Researcher: The target is acetyl-coenzyme A synthetase, or possibly one domain of it: MGRKDDVIKSSGYRIGPFEVESALLEHEAVLEAAITGVPDPIRGQIVKATIVLKAGYLPSDALKREIQNHVKRVTAPYKYPRLIDFTESLPKTASGKIRRAALR

The starting binder is a nanobody, numbered sequentially along its chain: EVQLAESGGGLVEPGGSLRLSCAASGRTISSFIMGWGRQAPGKQRELVATINTKGRTGYVDSVKGRFTISRDNAKNTVYLQMNSLKPEDTAVYYCNAYEYLGIDDYSESWGQGTQVTVSS

What does the site look like?

Modeller: It combines a target loop, Ala55 to Ser60, with the Ile84 to Thr87 strand, neighbouring Glu88 and helical Lys64. The binder's Ile33, Leu47, Thr50 and Tyr98 gather around target Leu58, while its CDR3 covers Pro59 and reaches the strand. All structures and binding effects here are computed estimates that experiments would have to confirm. A candidate's mutations carry forward only if it beats the incumbent, the best design so far.

Researcher: Would Y100W leave binding unaffected?

Modeller: No, predicted binding drops. Tyr100, in the binder's CDR3, rests against target Pro59, Phe86, Thr87 and Glu88. Tryptophan keeps the aromatic character, but this candidate has no reliable pose. The larger ring may be hard to accommodate in the starting design.

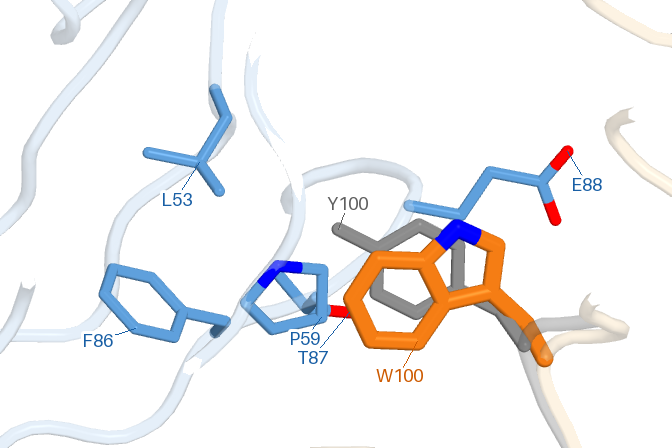
Y100W near target Pro59, Phe86, Thr87 and Glu88, with the old side chain gray, the new one orange and target residues blue. Only one of the repeated predictions is pictured each time, with dashes for its possible hydrogen bonds; the text counts only contacts that most of the models share.

Researcher: Is G58W an improvement over the incumbent?

Modeller: No, it is a predicted step backward. The binder's Gly58, in CDR2, only grazes target Ala55 and Gly56. Tryptophan offers more surface, but the complex becomes uncertain, so contacts cannot explain the loss.

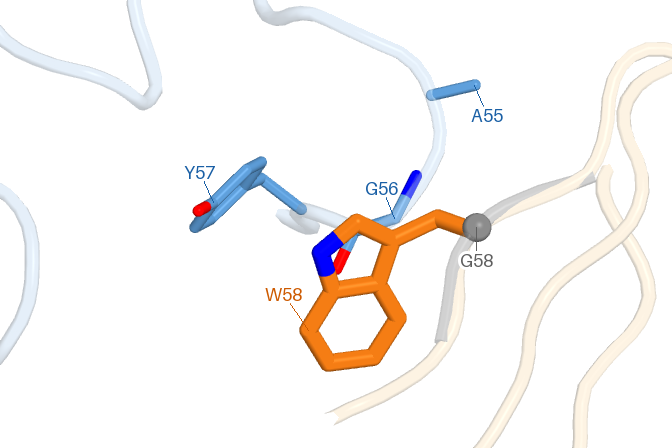
G58W laid onto the earlier pose, beside target Ala55, Gly56 and Tyr57.

Researcher: Should Y100D keep, gain or lose binding?

Modeller: It is likely to lose a great deal, and no dependable pose emerges. Aspartate removes the ring that spans target Pro59 and Phe86 and brings a negative charge near Glu88. Both probably hurt.

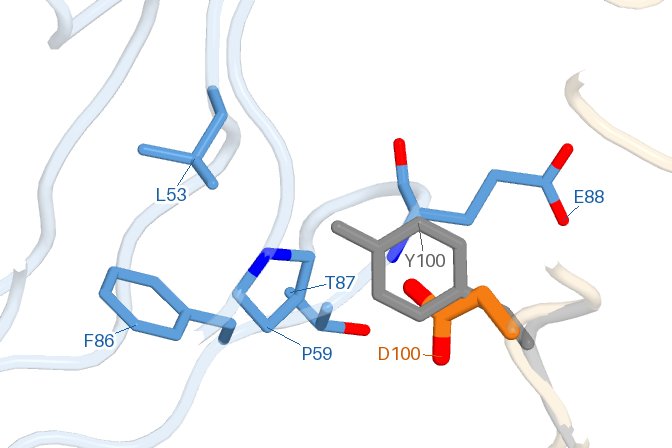
Y100D laid onto the earlier pose, near target Pro59, Phe86, Thr87 and Glu88.

Researcher: What does I103F do to affinity?

Modeller: It lowers predicted affinity sharply. Ile103, in the binder's CDR3, lies against Asp85 and Thr87 on the target strand. Phenylalanine is also hydrophobic, yet leaves the binder's placement unclear, suggesting that shape matters here.

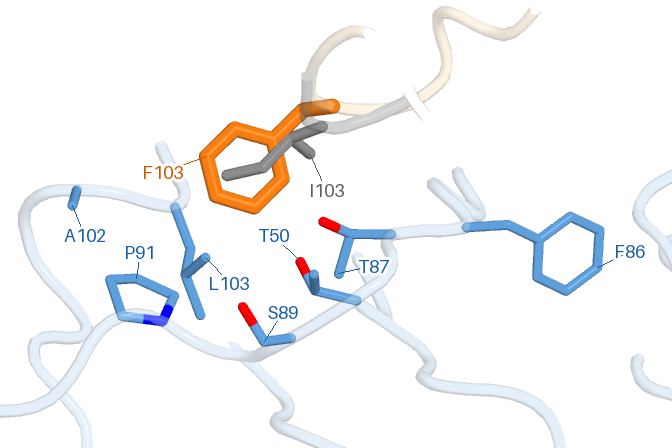
I103F with nearby target residues including Phe86, Thr87, Pro91 and Leu103.

Researcher: Would binding be unchanged by G102E?

Modeller: No, it is expected to fall. The binder's Gly102 only brushes target Phe86, and the glutamate variant cannot be placed with confidence. CDR3 may need glycine's flexibility, or may tolerate extra negative charge poorly near an acidic stretch of the target.

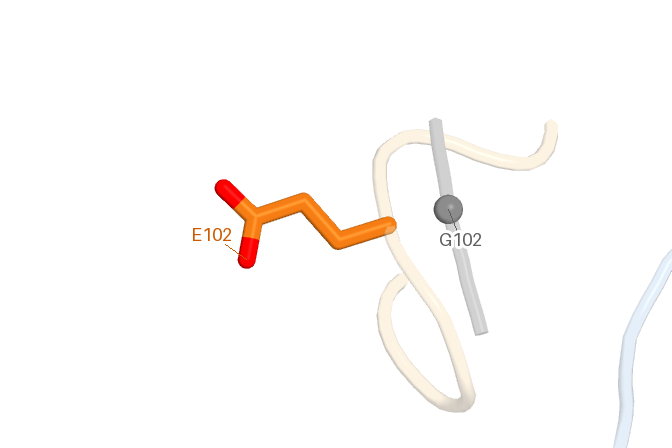
G102E, with no target residue close enough to be drawn.

Researcher: Does T50F improve on the incumbent?

Modeller: No, the prediction is a large step backward. The binder's Thr50, in CDR2, hydrogen-bonds to the backbone of target Gly56 and packs against Gly56 and Leu58. Phenylalanine cannot make that bond and may crowd the loop, though no trustworthy pose shows this.

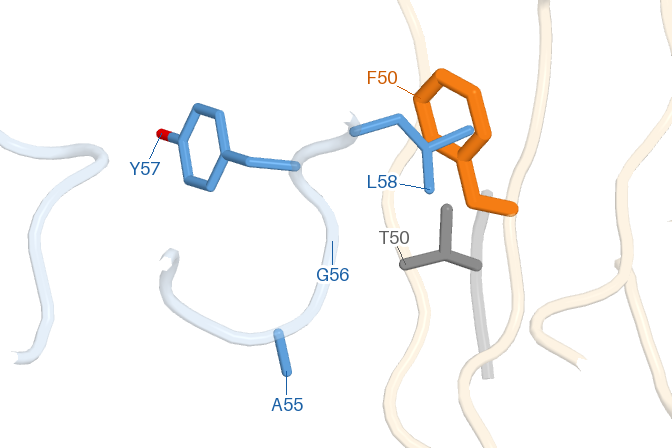
T50F beside target Ala55, Gly56, Tyr57 and Leu58.

Researcher: Are N96Y and D104V together expected to keep, gain or lose binding?

Modeller: They are likely to lose heavily, leaving no convincing pose. At the base of the binder's CDR3, Asn96 hardly reaches target Leu58. Binder Asp104 forms a salt bridge with target Lys64 and hydrogen-bonds to the Phe86 backbone, despite sitting near like-charged Asp85. Valine cannot form that salt bridge, a plausible cause, but the two mutations are not separated.

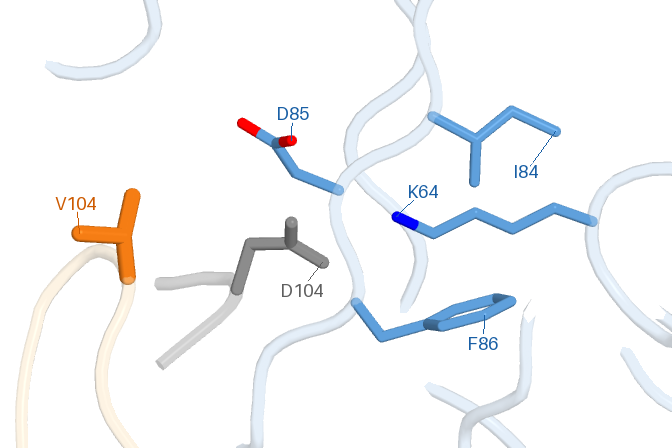
D104V laid onto the earlier pose, near target Lys64, Ile84, Asp85 and Phe86.

Researcher: How does Y106V affect affinity?

Modeller: Predicted affinity falls steeply. Tyr106, in the binder's CDR3, packs against target Pro59, and aromatic faces pair well with proline rings. Valine is probably too short to substitute, and the pose becomes unreliable.

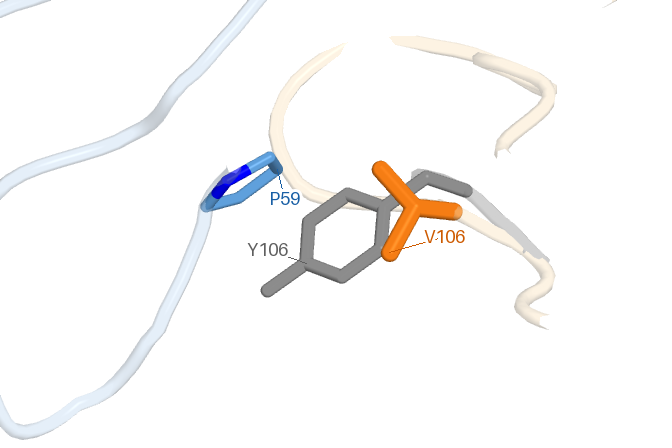
Y106V beside target Pro59.

Researcher: Would Y106K leave binding as it is?

Modeller: No, modelled binding drops a long way, again without a firm pose. Lysine has length but no flat face for target Pro59, and it adds a charge. Together with valine, this suggests the position needs a ring.

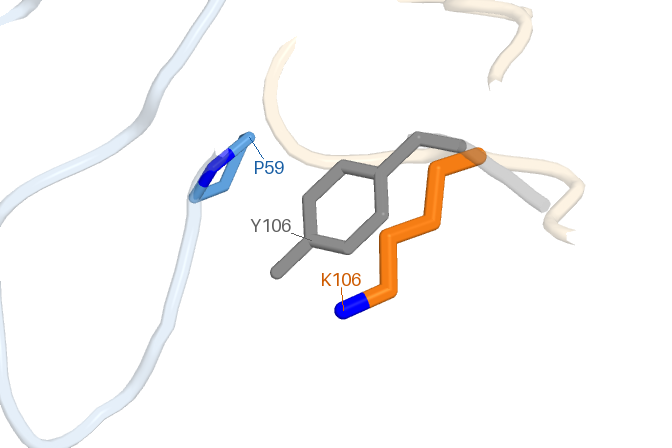
Y106K beside target Pro59.

Researcher: Is G58T better than the incumbent?

Modeller: No, it is predicted to be worse. Threonine adds a small branched side chain where the binder's glycine skims target Ala55 and Gly56. The resulting arrangement is uncertain, and that faint original contact does not explain the decline.

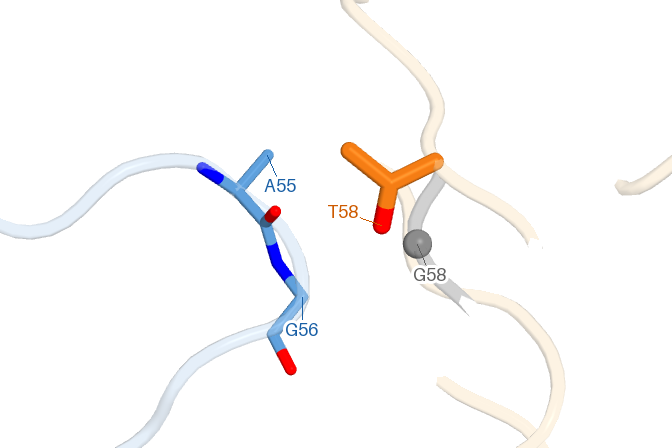
G58T beside target Ala55 and Gly56.

Researcher: Do you expect Y98L to keep, gain or lose binding?

Modeller: It is likely to gain substantially, and becomes the incumbent. At this CDR3 position, leucine packs against target Leu58 and Pro59, just as tyrosine does, so the contacts alone do not explain the gain. A smaller, wholly nonpolar side chain may fit that hydrophobic patch more comfortably.

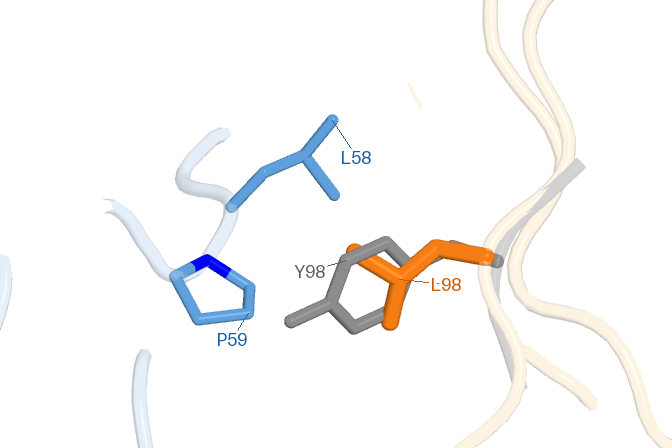
Y98L against target Leu58 and Pro59.

Researcher: With Leu98 in the binder, what does Y100P do to affinity?

Modeller: It greatly lowers predicted affinity, and no secure pose remains. Proline gives up the broad ring lying between target Pro59 and the strand, and its constrained backbone may also distort CDR3.

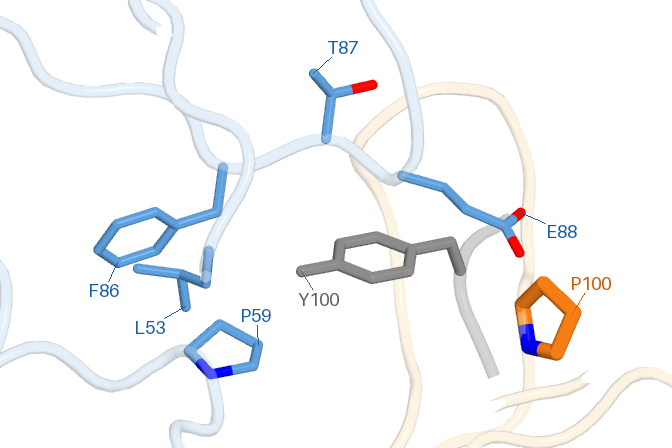
Y100P laid onto the earlier pose, near target Pro59, Phe86, Thr87 and Glu88.

Researcher: Would G58W with Y106W leave binding unaffected?

Modeller: No, predicted binding rises, and both join the incumbent. Binder Trp58 packs on target Ala55 and Gly56, which glycine only grazes. Binder Trp106 keeps target Pro59 and also reaches Phe86.

Other contacts shift. The binder's Thr50 loses its hydrogen bond and its packing on target Gly56 and Leu58, while framework Leu47 gains Gly56 and framework Trp110 gains Leu58. Broader nonpolar coverage may outweigh the lost bond. Neither mutation can take the credit alone, and since G58W by itself sets the starting design back, its effect may depend on binder Leu98 or Trp106.

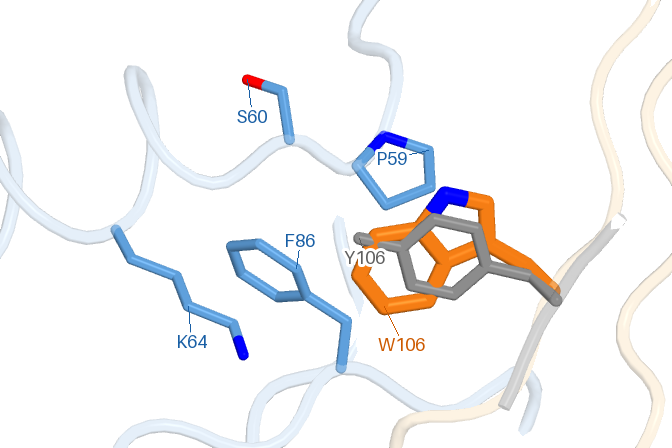
Y106W near target Pro59, Ser60, Lys64 and Phe86.

Researcher: Is Y100W an improvement on this incumbent?

Modeller: Yes, a predicted improvement, and it is carried forward. Here the binder's Tyr100 touches target Pro59, Thr87 and Glu88 but no longer Phe86. Tryptophan keeps those contacts and recovers Phe86. The same mutation harms the starting design, so the intervening changes presumably create a setting that suits the larger ring.

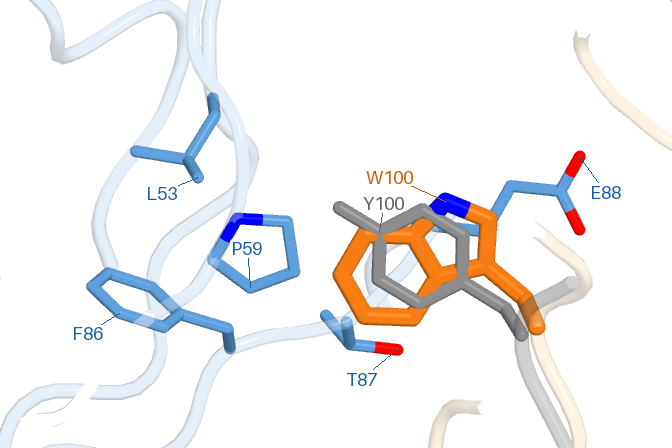
Y100W against target Pro59, Phe86, Thr87 and Glu88.

Researcher: Should D105Y keep, gain or lose binding?

Modeller: It is likely to keep it about level, so the incumbent stays. Aspartate and tyrosine at this CDR3 position both make only glancing contact with target Phe86. A ring apparently adds little when it has so little to rest on.

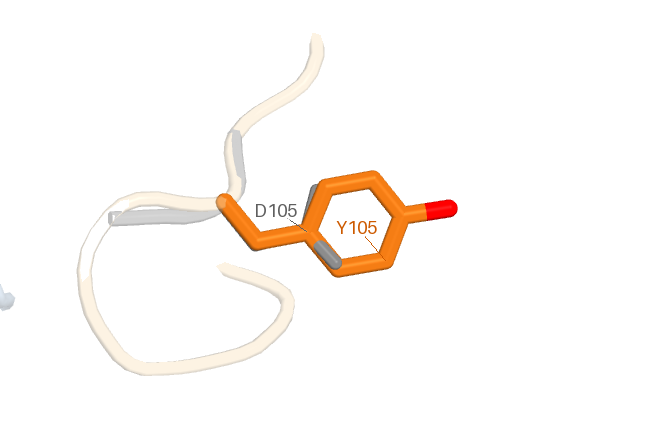
D105Y, with no target residue close enough to be drawn.

Researcher: What do W100A and I103N together do to affinity?

Modeller: They lower predicted affinity severely and leave the pose in doubt. Alanine removes the binder's ring from target Pro59, Phe86, Thr87 and Glu88. Asparagine puts a polar group where the binder's isoleucine packs on target Asp85. Lost packing is a reasonable explanation, but its share between the two is unknown.

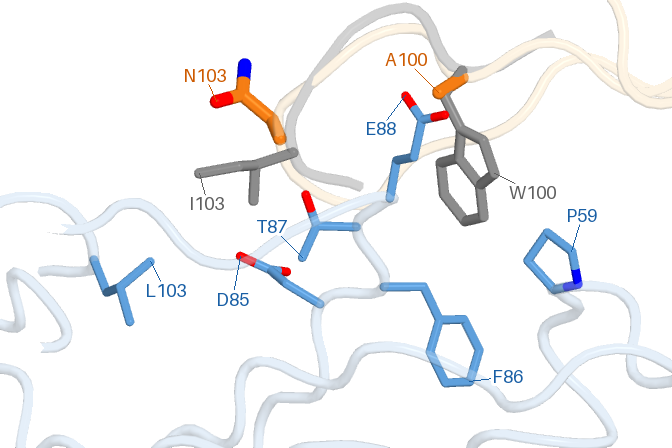
W100A and I103N laid onto the earlier pose, near target Pro59, Asp85, Phe86, Thr87 and Glu88.

Researcher: Would T50G with I103F leave binding unchanged?

Modeller: No, computed binding drops sharply, with no credible pose. The binder's Thr50 now only skims target Ala55, while its Ile103 still packs on Asp85. I103F is a suspect, being damaging alone in the starting design, but glycine could also loosen CDR2.

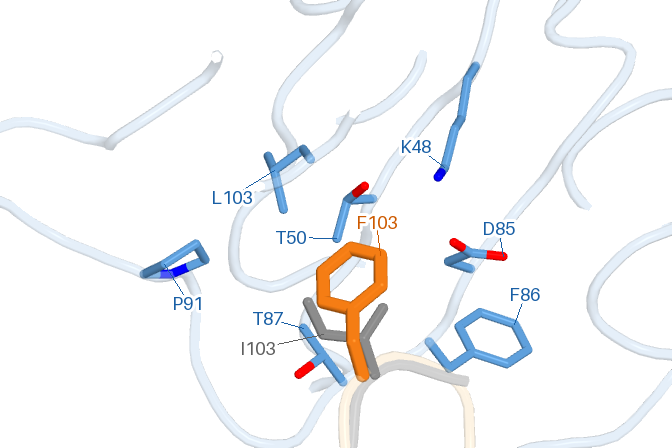
I103F laid onto the earlier pose, near target residues including Asp85, Phe86 and Thr87.

Researcher: Which design comes out best overall?

Modeller: The one carrying G58W, Y98L, Y100W and Y106W. It has a confidently modelled interface and is predicted to bind far better than the start. Its sequence is: EVQLAESGGGLVEPGGSLRLSCAASGRTISSFIMGWGRQAPGKQRELVATINTKGRTWYVDSVKGRFTISRDNAKNTVYLQMNSLKPEDTAVYYCNALEWLGIDDWSESWGQGTQVTVSS

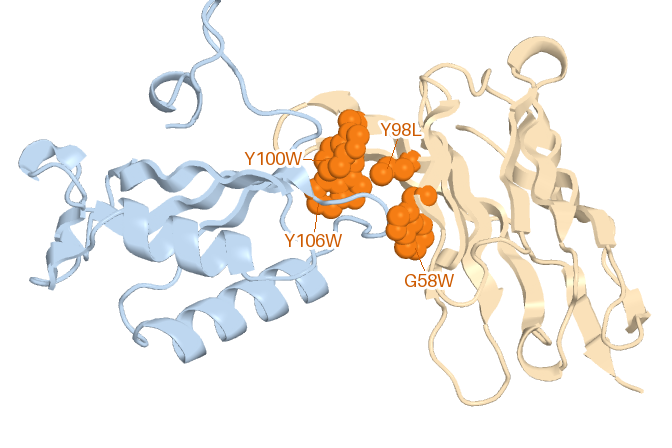
The final complex, with the target pale blue, the binder pale orange and the side chains that differ from the start as orange spheres.

Researcher: So what does this target want from a binder?

Modeller: The predictions favor nonpolar coverage of the target loop and Phe86. Pro59 is the centre, contacted by binder Leu98, Trp100 and Trp106, with both tryptophans also reaching Phe86. The binder does best with leucine rather than tyrosine at 98 and with aromatic rings at 100 and 106. Its Trp58 covers target Ala55 and Gly56, while its Leu47 and Trp110 meet target Leu58. Tryptophan at binder positions 58 and 100 is favored only alongside the other changes.

Along the strand, the predictions favor keeping binder Ile103 against target Asp85, and binder Asp104 for its salt bridge to Lys64 and hydrogen bonds to the Phe86 backbone. Binder Gly102 is best left alone, while 105 accepts tyrosine without benefit. The changes to avoid in the binder are small or charged replacements for the rings at 100 and 106, proline at 100, and phenylalanine at 103 or, at least in the starting design, at 50.